Shaping an antibody Fv against a streptococcal DUF6287 protein

The surface that this antibody Fv covers on the DUF6287 domain-containing protein from Streptococcus consists mostly of strands and their adjoining loops. One stretch is polar, with an arginine set among serines, and beside it lies a patch rich in alanine and glycine. All structures and binding outcomes described here are computed, not measured.

Target: MASEQTSSGDLNIDQILNGDYTSLAGTWKNGRGQTFEFSDEGMLEGMNISSPRESSYGTVTLACGAANGAPGGFAIEVYPTGVKNPKGDHSDSSQTRLIAGQQFIDFPAEAYYYRE

Starting Fv: VH: DVQLQESGPSLVKPSQTLSLTCSVTGDSIKRKSWSWIRKFPGNRLEYMGYVISKGDTHYNPSLKSRISITRDTSKNQYYLDLNSVTTEDTATYYCANENLDYWGQGTLVTVSA VL: DIVLTQSPATLSVTPGNSVSLSCRASQSVIMFLHWYQQKSHESPRLLIKAASERVSGIPSRFSGSGSGTDFTLSINSVETEDFGMYFCQQDFNDEYTFGGGTKLEIK

Structure prediction before any mutation:
């Protein structure tokens, strides 16, 4: 694999779709100060990440549930650079970013998570 | 586009092992996940399990003691083995990719003495 | 496991009318709920993914809505080619389950 990236987004969408979440690794922070801390393997503590699915507009949706199988959880939508939220996009789409929630809607700018 | 095709016997006796093959073209089974689903008489669908890109499997708990899903990446094929079948395993068996957006044509397997 | 209950079991409709098909989950699946059509002698066909996203090539008369536990597939102006079985399916966690289906038939 090539070792160099030339953009602010270093996600590997093909790997994520194949269940390899390592390109998510690191800290992501939104404008409200909330964070996601992904391990080197791309996992969240106490959570399972599963069911990667590509949207019709170029994002990937991930299911995030409790690792012990308890009900509840949230979805993460992964936005590659240049891909916009079709319901309205107040984010900086020149960067890779994440959104989390129970539905995907028009989110305010501060809701989007960017790499730290 | 991805194409999947099931093959195997259409008749299996009770207590035997049901064995099916899914042949995949248009994508490599080394990548992504690959599933088996069955449809019973009466139109009930049951997800049976899948094999992922690393070769690991996930099985429906109701089948876990009897099911095995394996693959041969050199042939681009993956397989279903269902042990100790009964007449209640009579169904149309489908292979599909993980997201279930590409399905095989289905093969009817009858379990009968 | 997560049980999906579809209603009604059978829906009789005259072509040109609109219908709604219900799928209820026994616990929240967020938006990880997908809709399939299966016509006689065919394999299932994905219509709607992630509750509301129409798959490329699916006619615009199909739409999905809902989140959490209550989901709806709507078909505006049913066409004769739409008759058949409709299934919901969830993949929120490692457990993948299908609903019991709704048969859409000509009145």
């Amino acid at each position: 694999m090539a070792s160099e990236q030339t953009s602010s987004g270093d996600l590997n969408i093909d790997q994520i779709l194949n269940g390899d979440y390592t390109s998510l690794a690191g800290t992501w922070k939104n404008g409200r100060g909330q964070t996601f801390e992904f391990s080197d393997e791309g996992m969240l503590e106490g959570m399972n990440i599963s069911s990667p699915r590509e949207s019709s507009y170029g994002t990937v949706t991930l299911a995030c549930g409790a690792a012990n199988g308890a009900p509840g959880g949230f979805a993460i939508e992964v936005y590659p650079t240049g891909v916009k939220n079709p319901k309205g996009d107040h984010s900086d789409s020149s960067q890779t970013r994440l959104i989390a929630g129970q539905q995907f809607i028009d989110f305010p700018a501060e809701a989007y998570y960017y790499r730290e | 586009d991805v194409q999947l095709q099931e093959s195997g016997p259409s008749l299996v006796k009770p207590s035997q092992t049901l064995s099916l093959t899914c042949s995949v073209t248009g994508d490599s089974i080394k990548r992504k996940s690959w599933s088996w689903i069955r449809k019973f008489p009466g139109n009930r669908l049951e997800y049976m399990g899948y094999v992922i890109s690393k070769g690991d499997t996930h099985y429906n708990p109701s089948l876990k003691s009897r099911i095995s899903i394996t693959r041969d990446t050199s042939k681009n094929q993956y397989y279903l083995d269902l042990n100790s079948v009964t007449t209640e395993d009579t169904a149309t068996y489908y292979c599909a990719n993980e997201n279930l957006d590409y399905w095989g044509q289905g093969t009817l397997v009858t379990v009968s003495a | 496991d997560i049980v999906l209950t579809q209603s009604p079991a059978t829906l009789s409709v005259t072509p040109g009318n609109s219908v709604s098909l219900s799928c209820r989950a026994s616990q929240s699946v967020i938006m990880f709920l997908h809709w399939y059509q299966q016509k006689s002698h065919e394999s299932p066909r994905l219509l709607i993914k992630a509750a509301s996203e129409r798959v490329s090539g699916i006619p615009s008369r199909f739409s999905g809505s809902g989140s959490g536990t209550d989901f709806t597939l709507s078909i505006n102006s049913v066409e004769t080619e739409d008759f058949g079985m409709y299934f919901c399916q969830q993949d929120f966690n490692d457990e993948y389950t299908f609903g019991g289906g709704t048969k859409l038939e000509i009145k």

Numbering is sequential along each chain. Binder residues carry the prefix VH or VL, and residues without one belong to the target. Each candidate is made from, and compared with, the best design so far, called the reference.

The first candidate carries VH K32N, in CDR-H1, where the lysine's backbone hydrogen-bonds to N18 in a target helix. Given this change, the model would expect diminished binding. The variant cannot be placed with confidence, and a backbone contact alone does not explain why the side chain matters.

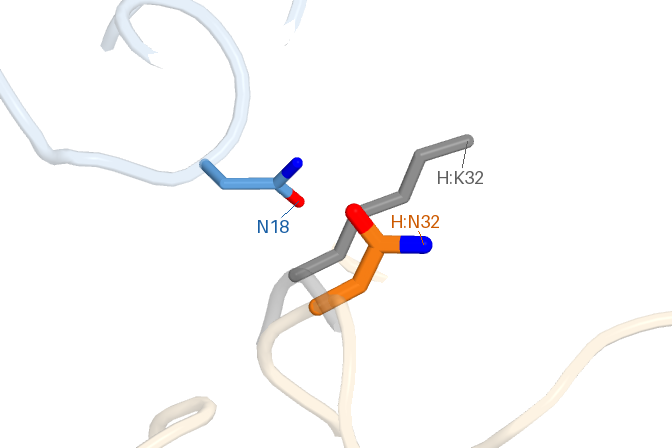
VH K32N laid onto the reference pose near N18, with the old side chain gray, the new one orange and target residues blue. Dashes in these pictures mark polar contacts in a single prediction; a bond that most other predictions lack is treated as absent in the text.

VL E53D shortens a CDR-L2 glutamate that rests against S55 and hydrogen-bonds to the side chain and backbone of S56. After this change, the binder is predicted to bind much tighter, and it becomes the reference. Aspartate gives up S55 but keeps the bonds to S56, while VL I30 gains contact with G73 and VL D94 bonds to S51. The shorter side chain may make the same bonds while letting the Fv sit closer.

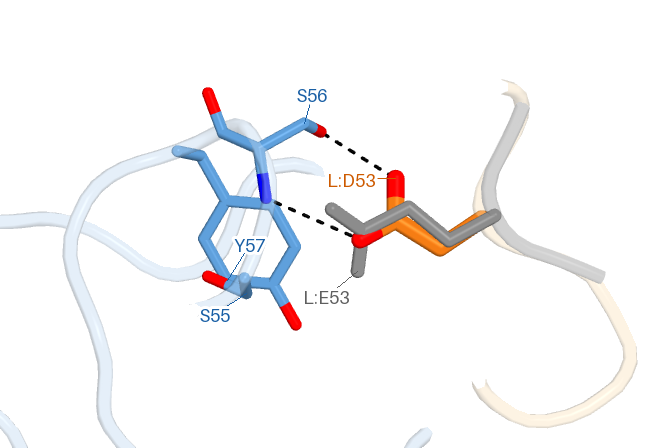
VL E53D with S55, S56 and Y57.

VL I30Y and VL M31Q together alter CDR-L1, where isoleucine touches G73, F74 and Q102, and methionine touches T61, A75 and F104. On assessment, the binder is predicted to underperform the reference by far. No reliable pose emerges. Either the tyrosine's bulk or the glutamine's polarity could disturb this packing.

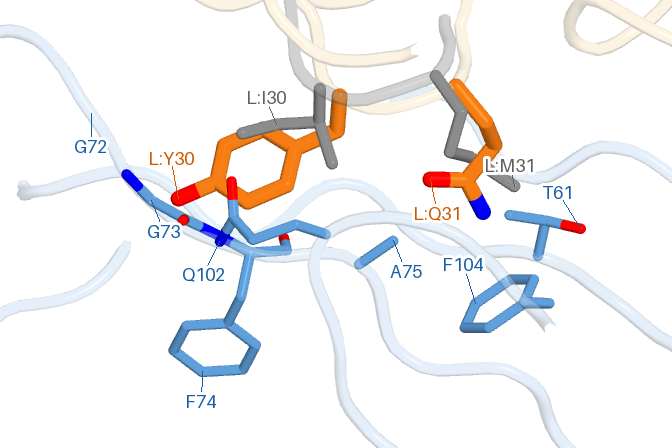
VL I30Y and VL M31Q laid onto the reference pose near T61, G73, F74, A75, Q102 and F104.

VL D91E lengthens a CDR-L3 aspartate that forms a salt bridge with R53 and bonds through its backbone to S51. This variant is expected to bind much less strongly. Glutamate retains those interactions, but VL I30 loses contact with G73, VL F32 with T61 and VL K49 with R53. Accommodating the extra methylene may push the neighbouring residues off the target.

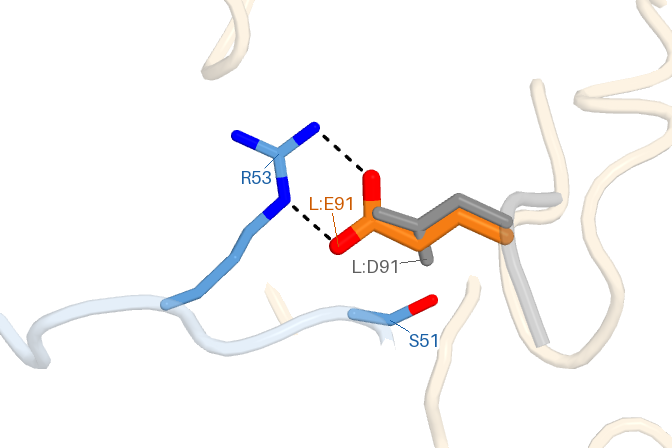
VL D91E with S51 and R53.

The next candidate pairs VH S33N, at a serine with no stable target contact, with VL M31L, at the methionine lying against T61, A75 and F104. After these changes, the binder is expected to gain affinity over the reference, and both are carried forward. Leucine keeps A75 and F104 and trades T61 for Q103, while the asparagine still makes no steady contact. A better hydrophobic fit of the leucine is plausible, but neither change is tested alone.

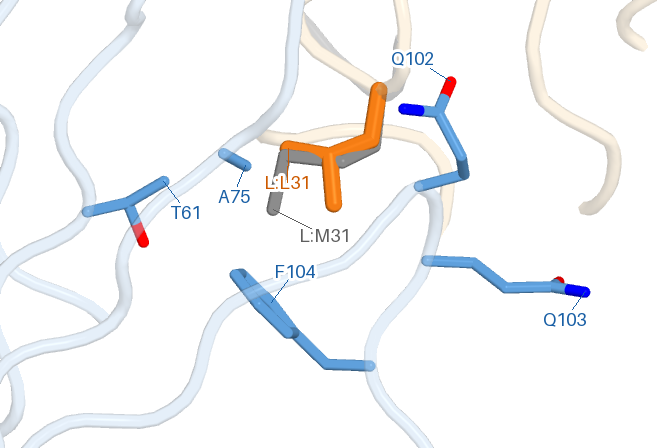
VL M31L with T61, A75, Q103 and F104.

VL D91G removes the side chain that pairs with R53. Given this change, the model would expect greatly diminished binding. It finds no dependable placement, perhaps because glycine both forfeits the salt bridge and loosens the loop.

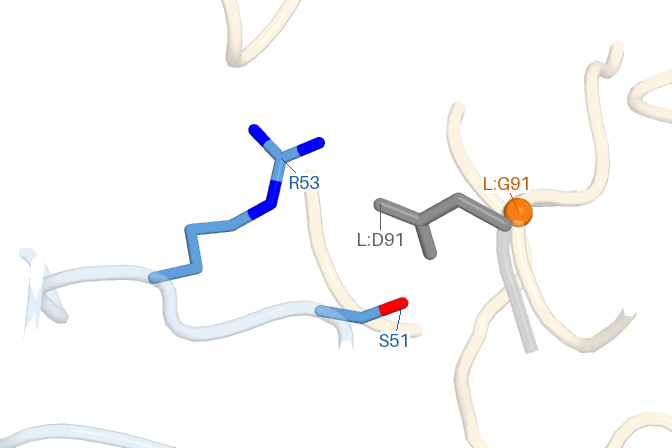
VL D91G laid onto the reference pose near S51 and R53.

VL F32W enlarges the CDR-L1 ring that lies across T61, L62, A63 and A75. After this change, the binder is predicted to bind far more loosely. Tryptophan keeps those contacts, touches S51 and bonds to its backbone, and VL N93 also bonds to S51. However, VL L31 loses A75, VL K49 loses R53, and VH N99 loses its bond to the backbone of P52. The larger ring seems to make its gains at its neighbours' expense.

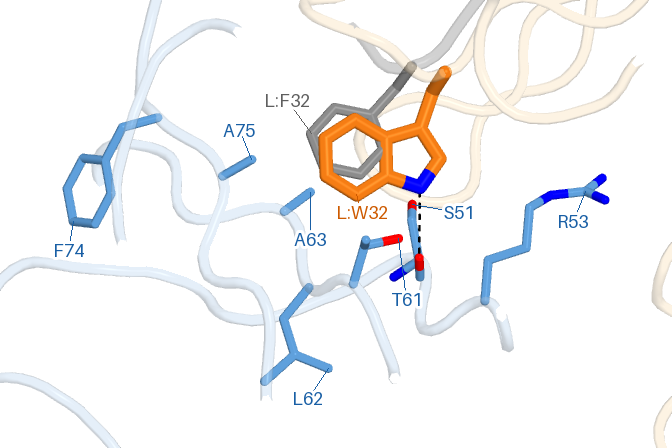
VL F32W with S51, T61, L62, A63 and A75.

VL D53E restores glutamate where aspartate touches and hydrogen-bonds to S56. Once assessed, this binder falls far below the reference in predicted binding. Glutamate keeps the bonds and adds contact with S55, so lost contacts do not explain the result. Its greater length and flexibility may be the cost.

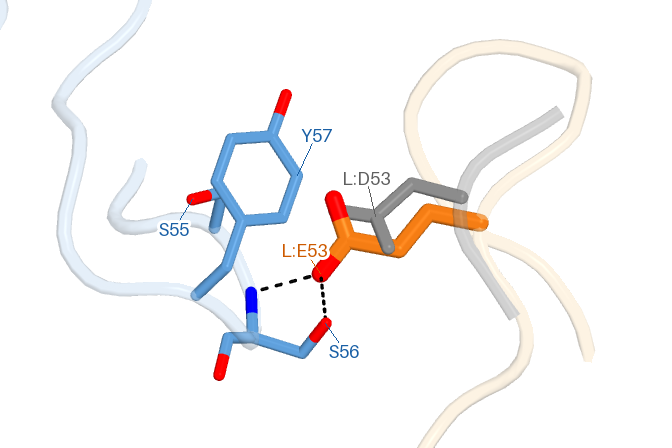
VL D53E with S55, S56 and Y57.

VL D91E returns on the present reference, again replacing the aspartate that engages S51 and R53. The variant is predicted to bind less strongly. The salt bridge and backbone bond persist, and glutamate also leans against S51. Losses in both backgrounds suggest that the reach of the acid matters as well as its charge.

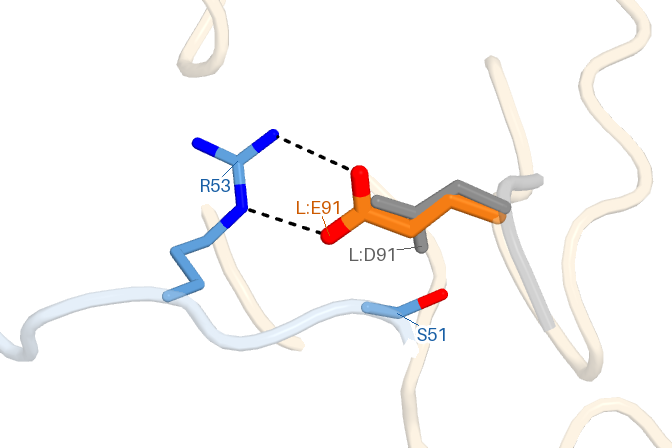
VL D91E beside S51 and R53.

VL F92I replaces a CDR-L3 ring that rests on A63 and C64. After this change, the binder is predicted to lose affinity relative to the reference. Isoleucine only grazes S51 and A63. The backbones of VH R31 and VL N93 gain bonds to N18 and S50 respectively, while VH N99 loses its bond to P52. A short, branched side chain probably covers this patch less well than a ring.

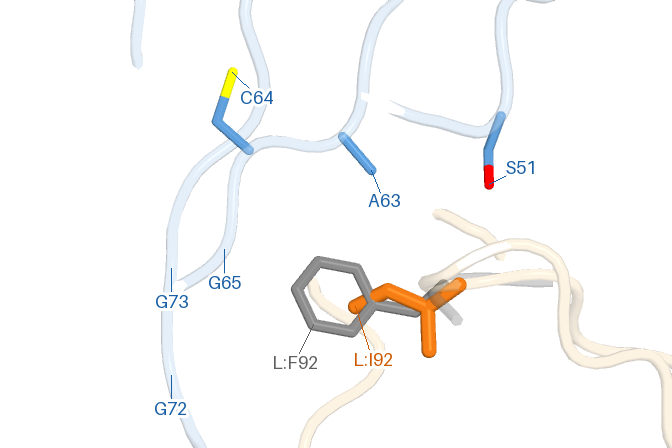
VL F92I with S51, A63 and C64.

VL I30L and VL D53F change both the isoleucine against G73, F74 and Q102 and the aspartate bonded to S56. Given this pair, the model would expect sharply diminished binding. The pose is uncertain. Phenylalanine cannot supply the aspartate's hydrogen bonds, which offers a likely cause, although leucine's different branching may contribute.

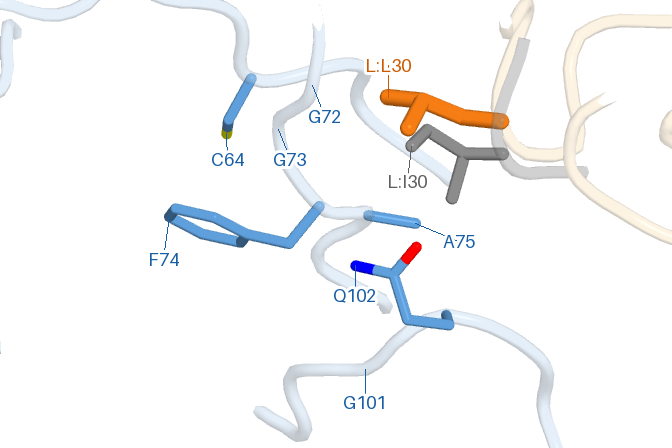
VL I30L laid onto the reference pose near G73, F74 and Q102.

VL F32I with VL D91E alters the ring over T61, L62, A63 and A75 along with the partner of R53. After these changes, the binder is expected to bind much more loosely, and its position cannot be established. The glutamate is already unfavourable alone, so the isoleucine's share is unknown.

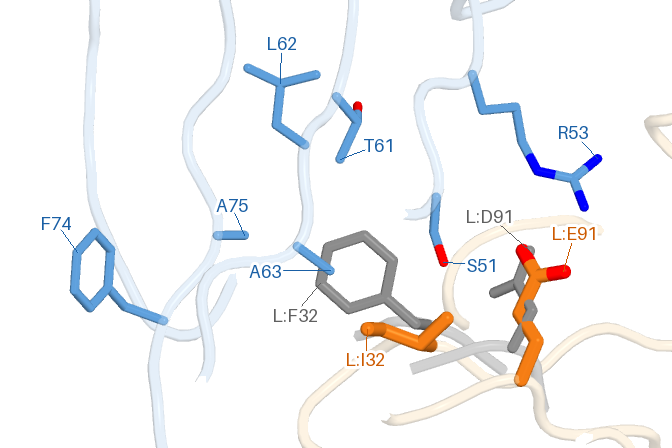
VL F32I and VL D91E laid onto the reference pose near S51, R53, T61, A63 and A75.

VL F32G with VL D91L replaces the same strand-covering ring and the same acid beside R53. On assessment, the binder is predicted to underperform the reference by a wide margin. No trustworthy arrangement results, presumably because glycine offers no side chain to pack and leucine no charge to meet the arginine.

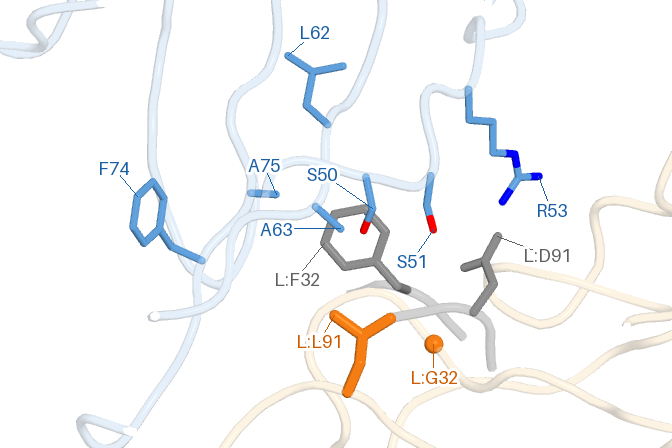
VL F32G and VL D91L with S51, R53, L62, A63 and A75.

VL K49N changes a framework lysine that runs along R53, S55 and S56 and bonds to the backbone of E54. This variant is expected to bind less strongly. Asparagine keeps the E54 bond and the R53 contact, and adds a hydrogen bond to R53. It no longer reaches the serines, however, and VH N99 loses its bond to P52. The lysine's long reach appears to be worth more than the added bond.

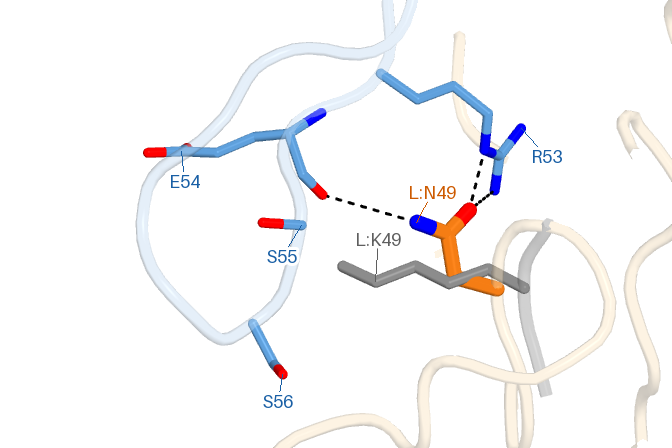
VL K49N with R53, E54, S55 and S56.

VH N99S and VL F32L come together. The CDR-H3 asparagine bonds to the backbone of P52, lies against R53 and bonds to it through its own backbone, while the phenylalanine spans T61, L62, A63 and A75. After these changes, the binder is expected to show a large loss in affinity. The Fv shifts, serine keeps only the backbone bond to R53, leucine touches only A63, and VL F92 leaves C64. Either smaller side chain could be responsible.

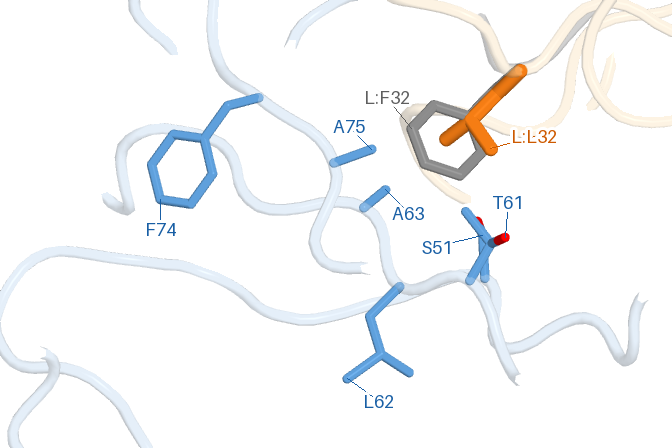
VL F32L with T61, L62, A63 and A75.

VL F32L and VL F92V exchange both rings that meet at A63 for aliphatic side chains. Given these changes, the model would expect greatly diminished binding. Neither new residue holds a stable contact, the Fv moves, and the bond from VH N99 to P52 disappears. The rings may jointly seat the binder on the strands.

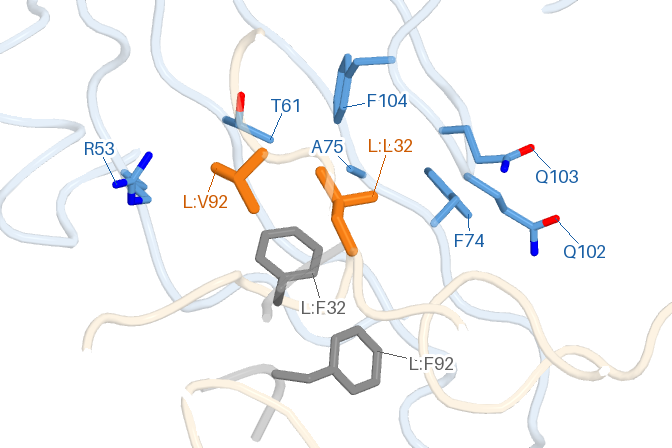
VL F32L and VL F92V with R53, T61, F74, A75 and F104.

VL F92L puts leucine in place of the ring on A63 and C64. After this change, the binder is predicted to bind more loosely. Leucine merely brushes S51 and A63, although VL F32 gains contact with S51. As with isoleucine, hydrophobicity without the ring's broad face seems insufficient.

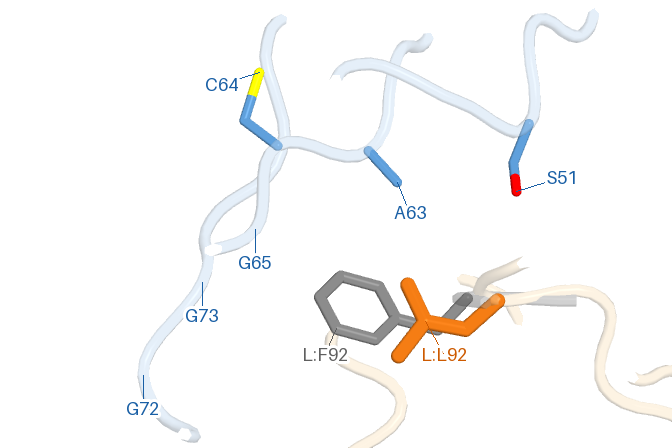
VL F92L with S51, A63 and C64.

VL D53Q substitutes a longer, neutral amide for the aspartate bonded to S56. Once assessed, the binder is predicted to trail the reference by far, and it has no well-defined pose. Since glutamate also fares poorly here, length is a plausible cause, and the lost charge may add to it.

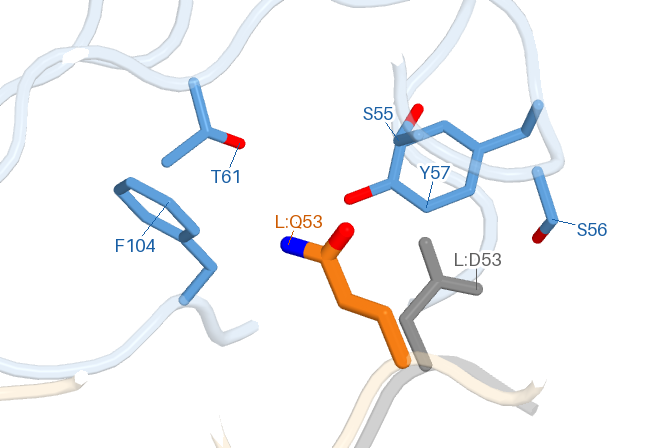
VL D53Q laid onto the reference pose near S55, S56 and Y57.

The best design overall carries VH S33N, VL M31L and VL E53D. Its interface is modelled with confidence, and it is predicted to bind far better than the starting Fv.

Final Fv: VH: DVQLQESGPSLVKPSQTLSLTCSVTGDSIKRKNWSWIRKFPGNRLEYMGYVISKGDTHYNPSLKSRISITRDTSKNQYYLDLNSVTTEDTATYYCANENLDYWGQGTLVTVSA VL: DIVLTQSPATLSVTPGNSVSLSCRASQSVILFLHWYQQKSHESPRLLIKAASDRVSGIPSRFSGSGSGTDFTLSINSVETEDFGMYFCQQDFNDEYTFGGGTKLEIK

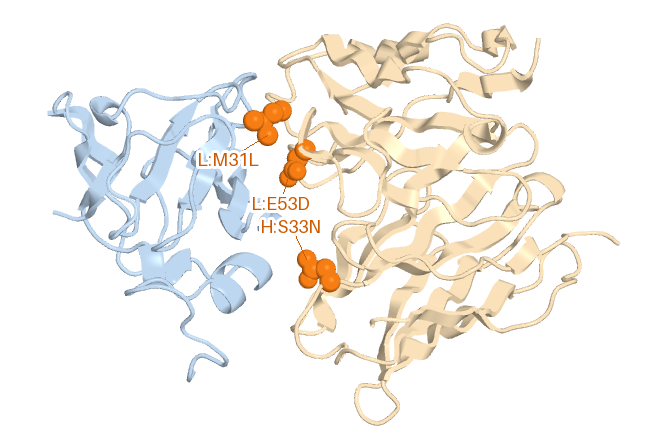
The whole final complex, with the target pale blue, the binder pale orange and the side chains that differ from the start as orange spheres.

The predictions favour an interface carried mainly by VL. Along the polar stretch they favour short acids: VL D53 to hydrogen-bond with S56, and VL D91 to pair with R53. That arginine is also met by VL K49, where lysine is preferred to asparagine, and by VL H34 and VH N99, whose individual contributions are untested. On the strands around A63, they favour phenylalanine at both VL 32 and VL 92. Beside these rings, the aliphatic VL I30 and VL L31 cover G73 to A75 and Q102 to F104, although the evidence for them comes only from paired changes.

The predictions argue against lengthening or neutralising either aspartate, enlarging VL F32 to tryptophan, or exchanging the rings for smaller side chains. An added hydrogen bond appears to be worth little on this surface when the surrounding packing is lost in return.